The binder covers a mixed surface on a cysteine-rich CPCC domain-containing protein from Streptomyces. Strands offer hydrophobic side chains and a glutamate, loops add further nonpolar patches, and a helix presents an arginine and a histidine.

Target sequence: MNKDPEYVCRICGFDFEDVATWECGFPQYVICICCGMESGLEDTDLEKVRNYRAEWVANGALWASPRHQPENWDVLAQMANISAGWR

The binder is a nanobody, whose framework carries three variable loops, CDR1 to CDR3.

Starting sequence: QVQLQESGGGLVQPGGSLRLSCTASESISNLYKVGWYRQISGKERELVARIIPELSQIDYSDSVKGRFTITRDNTKNTVYLQMNSLKRGDTAVYYCNALSVDDSYISLIWGQGTQVTVSS

Structure prediction before any mutation:
Amino acid sequence: MNKDPEYVCRICGFDFEDVATWECGFPQYVICICCGMESGLEDTDLEKVRNYRAEWVANGALWASPRHQPENWDVLAQMANISAGWR
Amino acid sequence: QVQLQESGGGLVQPGGSLRLSCTASESISNLYKVGWYRQISGKERELVARIIPELSQIDYSDSVKGRFTITRDNTKNTVYLQMNSLKRGDTAVYYCNALSVDDSYISLIWGQGTQVTVSS
Repeated sequence: MNKDPEYVCRICGFDFEDVATWECGFPQYVICICCGMESGLEDTDLEKVRNYRAEWVANGALWASPRHQPENWDVLAQMANISAGWR
Repeated sequence: QVQLQESGGGLVQPGGSLRLSCTASESISNLYKVGWYRQISGKERELVARIIPELSQIDYSDSVKGRFTITRDNTKNTVYLQMNSLKRGDTAVYYCNALSVDDSYISLIWGQGTQVTVSS
């Protein structure tokens, strides 16, 4: 089966909805407005993903673009969107 | 919808310089990211340099730090990549890329690419 597009940030679980972060195994170079990672840079393997996530969480899980943070944002609910392979 | 047009590519000897231009159809300040990426033949695209205007942040890949400089001219809606001390390994198609973010839309835009060839 061809690899389906990924719409969810591998780091923080932010859902890009209509914009793929990875497509057919290729990164799309989209910056996550929540955690600040760029697909194809910080998310290319599990070690990089876990290192970036650990640092992001340790620094308070802050939004890279705070004006886009939803009211009543729940970081744990968002991180639940992360697929098992990227946890 | 933002459109991007690159120019400035060409043939240059090792050690030489080129300046690439990327002109956007709207203000660079309204874009979340504008950046230069390159595709070396047979490889995936890779970051060269990017600007995140809202954060006044500029990032470079390690392979170009100290040799390449990204700048912008908001009055011309143009982002430049000054490439100095060029090496054969810099030979690639260079693409401009922008990420536009507003309340309802995230849009990813690529230019058509401009060829840079470093050869003696």

Numbering runs sequentially along each chain and follows no antibody scheme. All structures and effects on binding here are computed, not measured, and reflect how a structure prediction model judges the interface.

## Trial 1: Glu54Asp, Leu99Ala, Leu108Ser

In CDR2, Glu54 forms a salt bridge with target Arg67. In CDR3, Leu99 rests on target Val30 and Ile31, and Leu108 on target Gln28 and Val30. With all three shortened, predicted binding is much weaker, and no reliable pose emerges. Lost hydrophobic contact is plausible, but the substitutions cannot be judged separately.

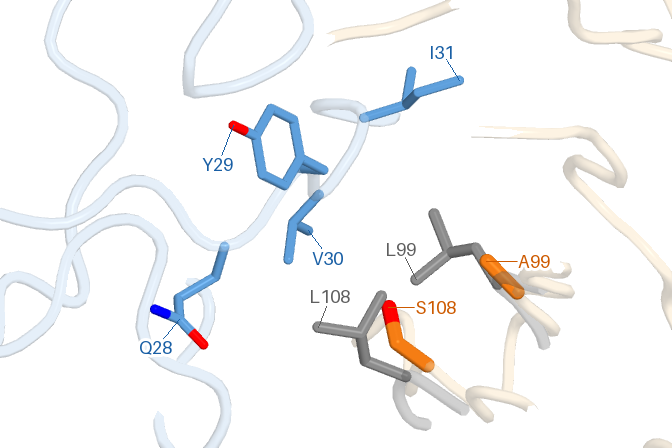
Leu108Ser and Leu99Ala (old side chains gray, new orange) are overlaid on the earlier pose beside target Gln28, Val30 and Ile31 (blue). Dashes in these pictures mark polar contacts in a single prediction; the text counts only contacts that most of the models share.

## Trial 2: Glu54Asp, Leu99Tyr, Val101Asp

Binder Glu54 and Leu99 change again, now with Val101, which touches target Ile33 and His68. The variant falls far behind in the prediction and cannot be placed with confidence. A carboxylate beside the target's nonpolar Ile33 is one possible cost.

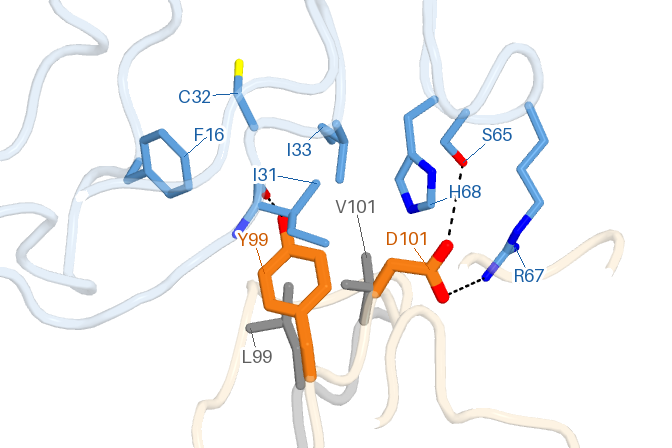
Val101Asp and Leu99Tyr appear with target Ile31, Ile33 and His68.

## Trial 3: Leu108Tyr

Only binder Leu108 changes, at its contact with target Gln28 and Val30. The substitution is expected to hurt. The new contacts are uncertain, but a rigid ring may fit here less well than branched leucine.

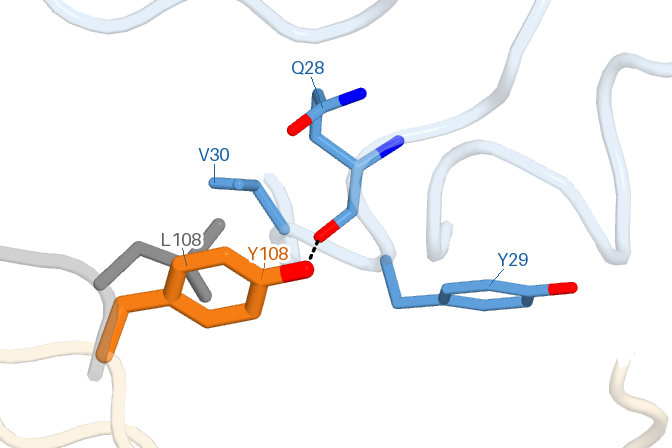
Leu108Tyr is shown with target Gln28, Tyr29 and Val30.

## Trial 4: Arg50Ile

Arg50 in CDR2 lies against target Ile31 and pairs with target Glu38. Isoleucine is predicted to be strongly deleterious, leaving no dependable pose. It is hydrophobic but cannot form a salt bridge, which suggests that the charge matters.

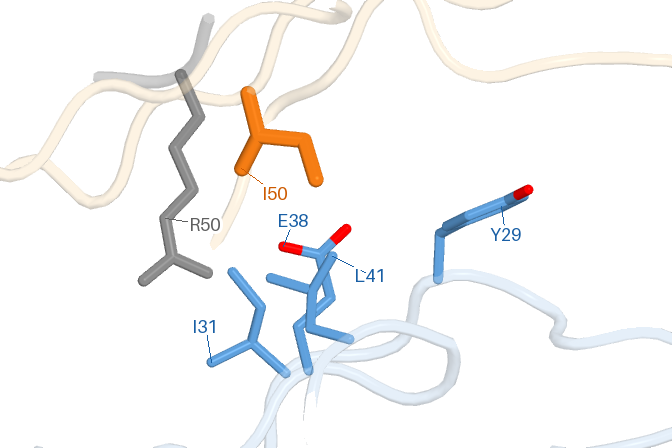
Arg50Ile is shown with target Ile31, Glu38 and Leu41.

## Trial 5: Tyr32Ser, Leu99Phe, Leu108Tyr

Tyr32 in CDR1, which covers target Ile31, Ile33 and Ser65, loses its ring, while both binder leucines over target Val30 gain one. The combination underperforms in silico, with an uncertain pose. Leu108Tyr is already unfavorable alone, so the roles of the other two remain open.

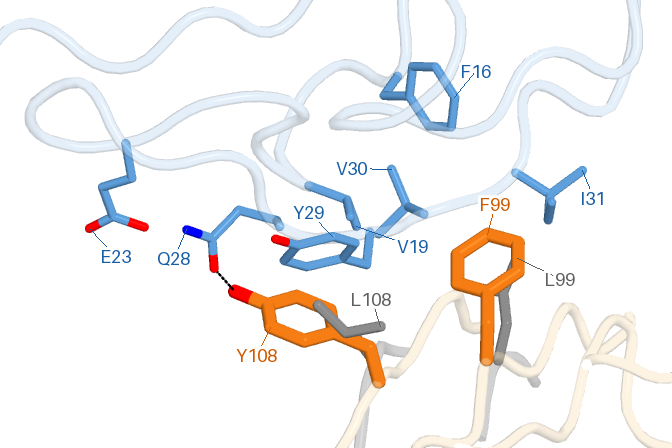
Leu108Tyr and Leu99Phe appear with target Gln28, Val30 and Ile31.

## Trial 6: Tyr32Trp, Ile106Pro, Leu108Phe

Ile106 in CDR3 meets target Phe14, Phe16 and Val19. It becomes proline as binder Tyr32 and Leu108 grow larger. Predicted binding weakens sharply. Crowding by the bigger side chains is conceivable, though there is no trustworthy pose to show it.

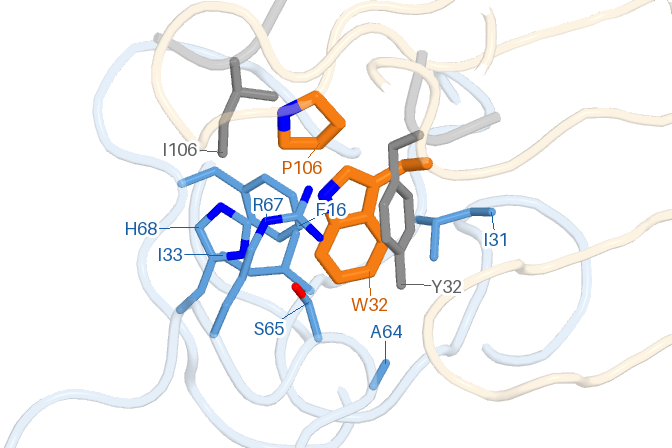
Tyr32Trp and Ile106Pro appear with target Phe16, Ile31, Ile33 and Ser65.

## Trial 7: Lys33Ile, Glu54Gln, Val101Gln

Lys33 in CDR1 engages the target through a salt bridge to Glu38, a hydrogen bond to the Tyr29 backbone and contact with Ile31. Replacing it along with binder Glu54 and Val101 is expected to hurt badly. The complex is poorly defined, perhaps because two salt bridges lose a partner at once.

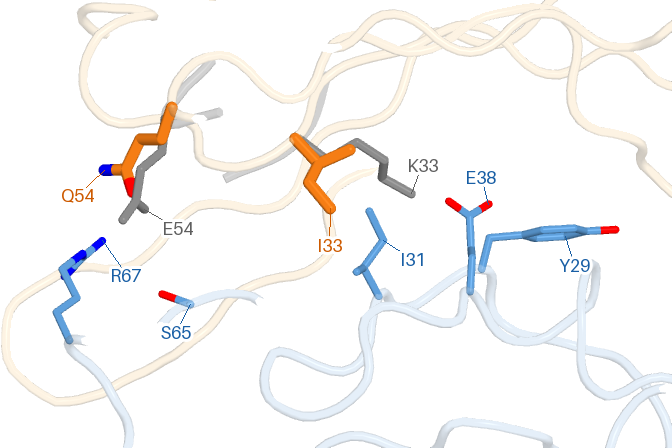
Lys33Ile and Glu54Gln are overlaid on the earlier pose near target Tyr29, Glu38 and Arg67.

## Trial 8: Tyr32Ile, Leu99Tyr, Leu108Lys

Between them, these three binder residues cover target Val30, Ile31 and their neighbors. The variant greatly underperforms in silico, and its contacts cannot be assigned. Altered shapes and a new charge may each disturb this largely nonpolar contact.

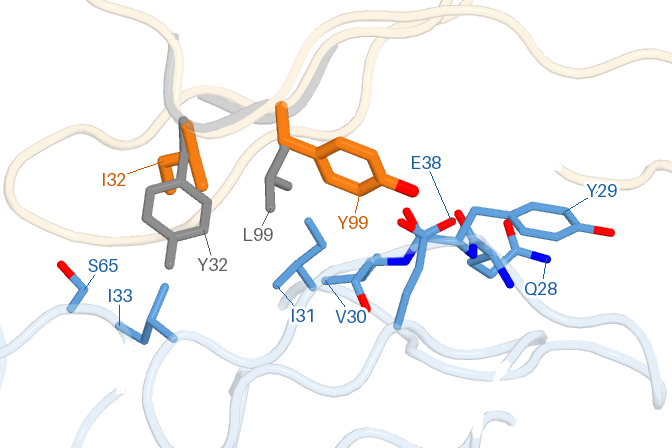
Tyr32Ile and Leu99Tyr are overlaid on the earlier pose near target Val30, Ile31 and Ile33.

## Trial 9: Arg50Leu

Leucine now replaces the binder arginine that contacts target Ile31 and Glu38. Predicted binding is far weaker, without a credible pose. Two aliphatic replacements thus agree, supporting the inference that this position needs arginine's charge or reach.

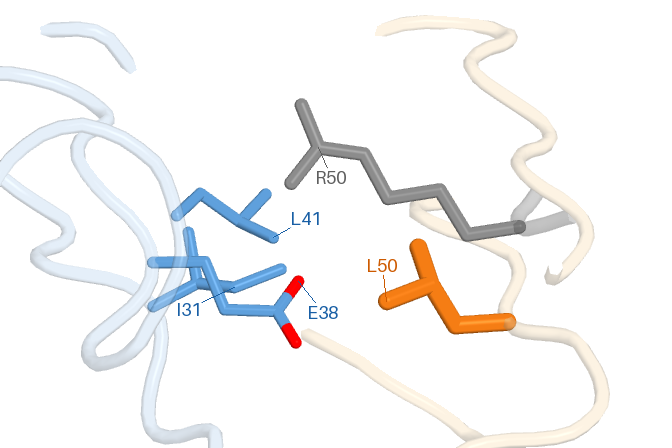
Arg50Leu is shown with target Ile31, Glu38 and Leu41.

## Trial 10: Tyr32Phe, Val101Ile, Leu108Phe

Binder Tyr32 and Val101 both touch target Ile33, while binder Leu108 meets target Gln28 and Val30. These conservative substitutions together come out far behind in the prediction. No firm pose explains why, but preserving hydrophobicity is apparently not enough.

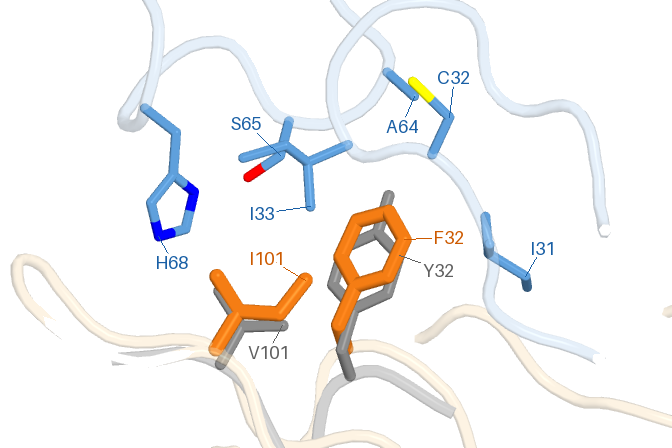
Tyr32Phe and Val101Ile appear with target Ile33, Ser65 and His68.

## Trial 11: Ile106Glu

Glutamate replaces the binder isoleucine lying against target Phe14, Phe16 and Val19. The change is predicted to be highly deleterious, and the pose becomes unreliable. A carboxylate here would probably shed water without gaining a compensating partner.

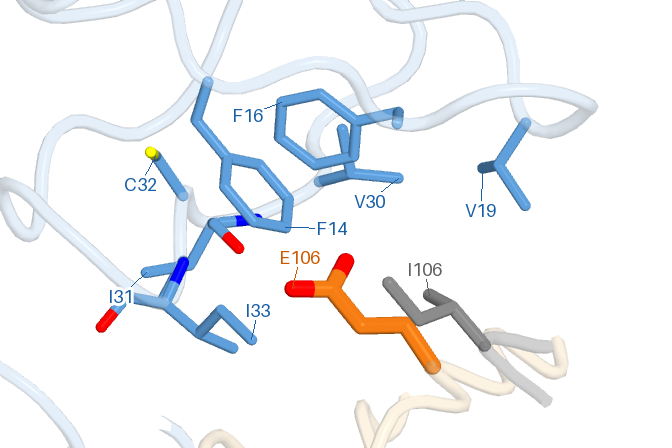
Ile106Glu is shown with target Phe14, Phe16 and Val19.

## Trial 12: Tyr105Lys

The working design is still the starting sequence, in which Tyr105 of CDR3 makes no consistent target contact. The lysine variant outperforms it in silico and becomes the working design. Lys105 only grazes target Asp18, so charge attraction is a reasonable guess, though the contact explains little.

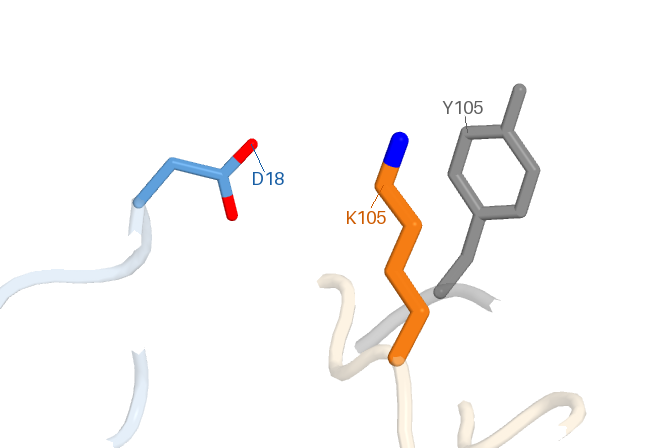
Tyr105Lys is shown with target Asp18.

## Trial 13: Ile52His

Ile52 in CDR2 leans on target Ile31. With histidine, predicted binding drops steeply and the binder has no well-defined placement. A flat, polar ring is probably a poor partner for this aliphatic side chain.

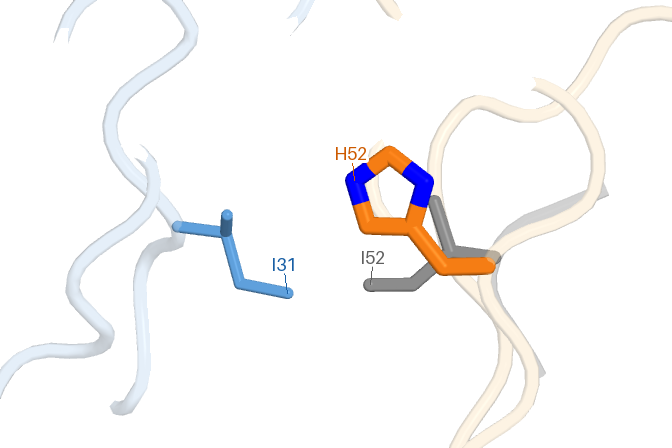
Ile52His is shown with target Ile31.

## Trial 14: Ser104Arg

Ser104 in CDR3 makes only glancing contact with target His68. Arginine is predicted to be beneficial and joins Lys105 in the working design. It lies against target Ile33, His68 and Pro70 and hydrogen-bonds to the His68 backbone. This longer reach appears to outweigh the loss of packing between binder Glu54 and target Arg67.

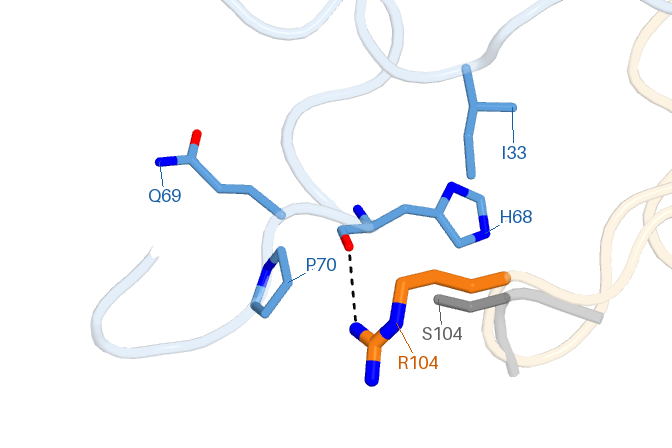
Ser104Arg is shown with target Ile33, His68 and Pro70.

## Trial 15: Lys33Val

This substitution isolates binder Lys33, the partner of target Tyr29, Ile31 and Glu38. Valine underperforms by a wide margin in silico, with no convincing pose. The likely reason is that a short nonpolar side chain supplies neither the salt bridge nor the hydrogen bond.

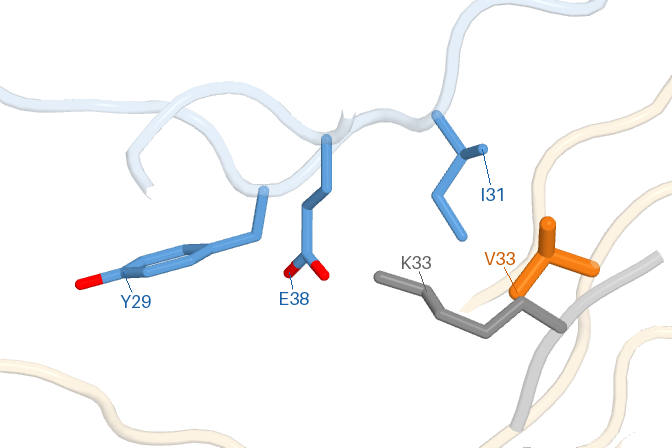
Lys33Val is shown with target Tyr29, Ile31 and Glu38.

## Trial 16: Leu31Ile, Ser56Gly, Leu99Gln

Binder Leu31 (CDR1) and Ser56 (CDR2) have no persistent target contact, and binder Leu99 now touches only target Val30. The variant comes out ahead in the prediction, and all three substitutions are carried forward.

Gln99 contacts target Val30 and Ile31 and hydrogen-bonds to the latter's backbone, while the other two new residues stay off the interface. Binder Arg50, Glu54 and Leu108 also regain packing against target Ile31, Arg67 and Gln28, respectively. The hydrogen bond is an appealing explanation, but no variant isolates it.

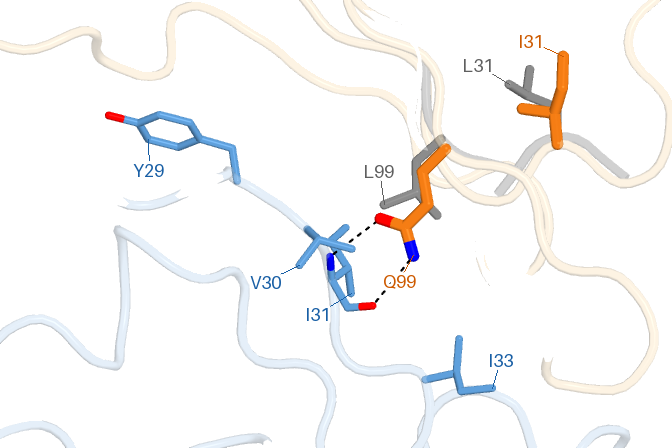
Binder substitutions Leu99Gln and Leu31Ile appear with target Val30, Ile31 and Ile33.

## Trial 17: Ile106Pro

In the working design, Ile106 touches target Phe14 and Phe16. Proline is predicted to be neutral, so isoleucine stays. The proline ring meets target Phe16, Val19 and Val30, while binder Leu108 loses contact with target Gln28. One set of nonpolar contacts seems to stand in for another.

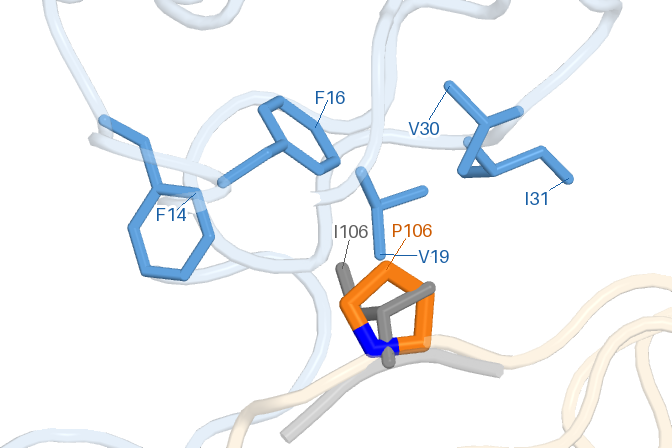
Ile106Pro is shown with target Phe14, Phe16, Val19 and Val30.

## Trial 18: Ile31Leu, Gln99Leu, Arg104Ser

Three binder residues revert: Ile31, which lies off the interface, and Gln99 and Arg104, which bond to the target backbone at Ile31 and His68. Predicted binding is much weaker, and the working design stands.

Leu99 still touches target Val30 and Ile31, but Ser104 merely brushes target Ile33 and His68. Binder Ile106 gains target Val19, while binder Arg50 loses target Ile31. Losing both hydrogen bonds and the packing of Arg104 probably matters, although the shares are unknown.

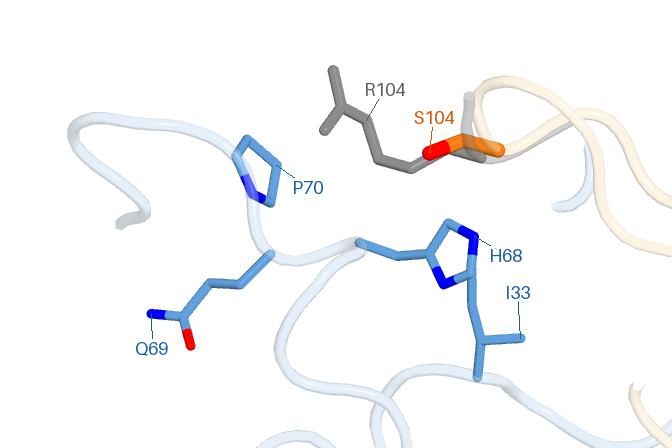
Arg104Ser is shown with target Ile33, His68 and Pro70.

## What the predictions favor

The best design is that of trial 16, carrying Leu31Ile, Ser56Gly, Leu99Gln, Ser104Arg and Tyr105Lys. It far outperforms the start in silico, and its interface is predicted with confidence.

Final sequence: QVQLQESGGGLVQPGGSLRLSCTASESISNIYKVGWYRQISGKERELVARIIPELGQIDYSDSVKGRFTITRDNTKNTVYLQMNSLKRGDTAVYYCNAQSVDDRKISLIWGQGTQVTVSS

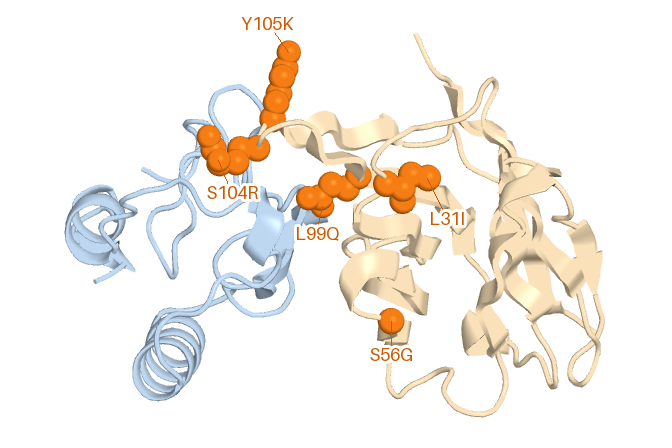
The final complex shows the target in pale blue and the binder in pale orange, with substituted side chains as orange spheres.

The predictions favor positive charge at binder Lys33 and Arg50, facing target Glu38, and nonpolar side chains at binder positions 52 and 106, facing target Ile31 and Phe16. At binder position 108, leucine is preferred to tyrosine. Binder Tyr32, Glu54 and Val101 seem worth keeping, though they change only in combinations. Framework Tyr37, Arg45, Leu47 and Trp110 cover target Tyr29, Glu38 and Leu41 and remain untested.

In CDR3, the predictions favor long polar side chains: arginine at 104 to reach the target backbone, lysine at 105 near target Asp18 and, less certainly, glutamine at 99 for another bond to the backbone. They argue against aliphatic replacements for the basic partners of target Glu38, and against placing a carboxylate or a polar ring on the target's hydrophobic patches.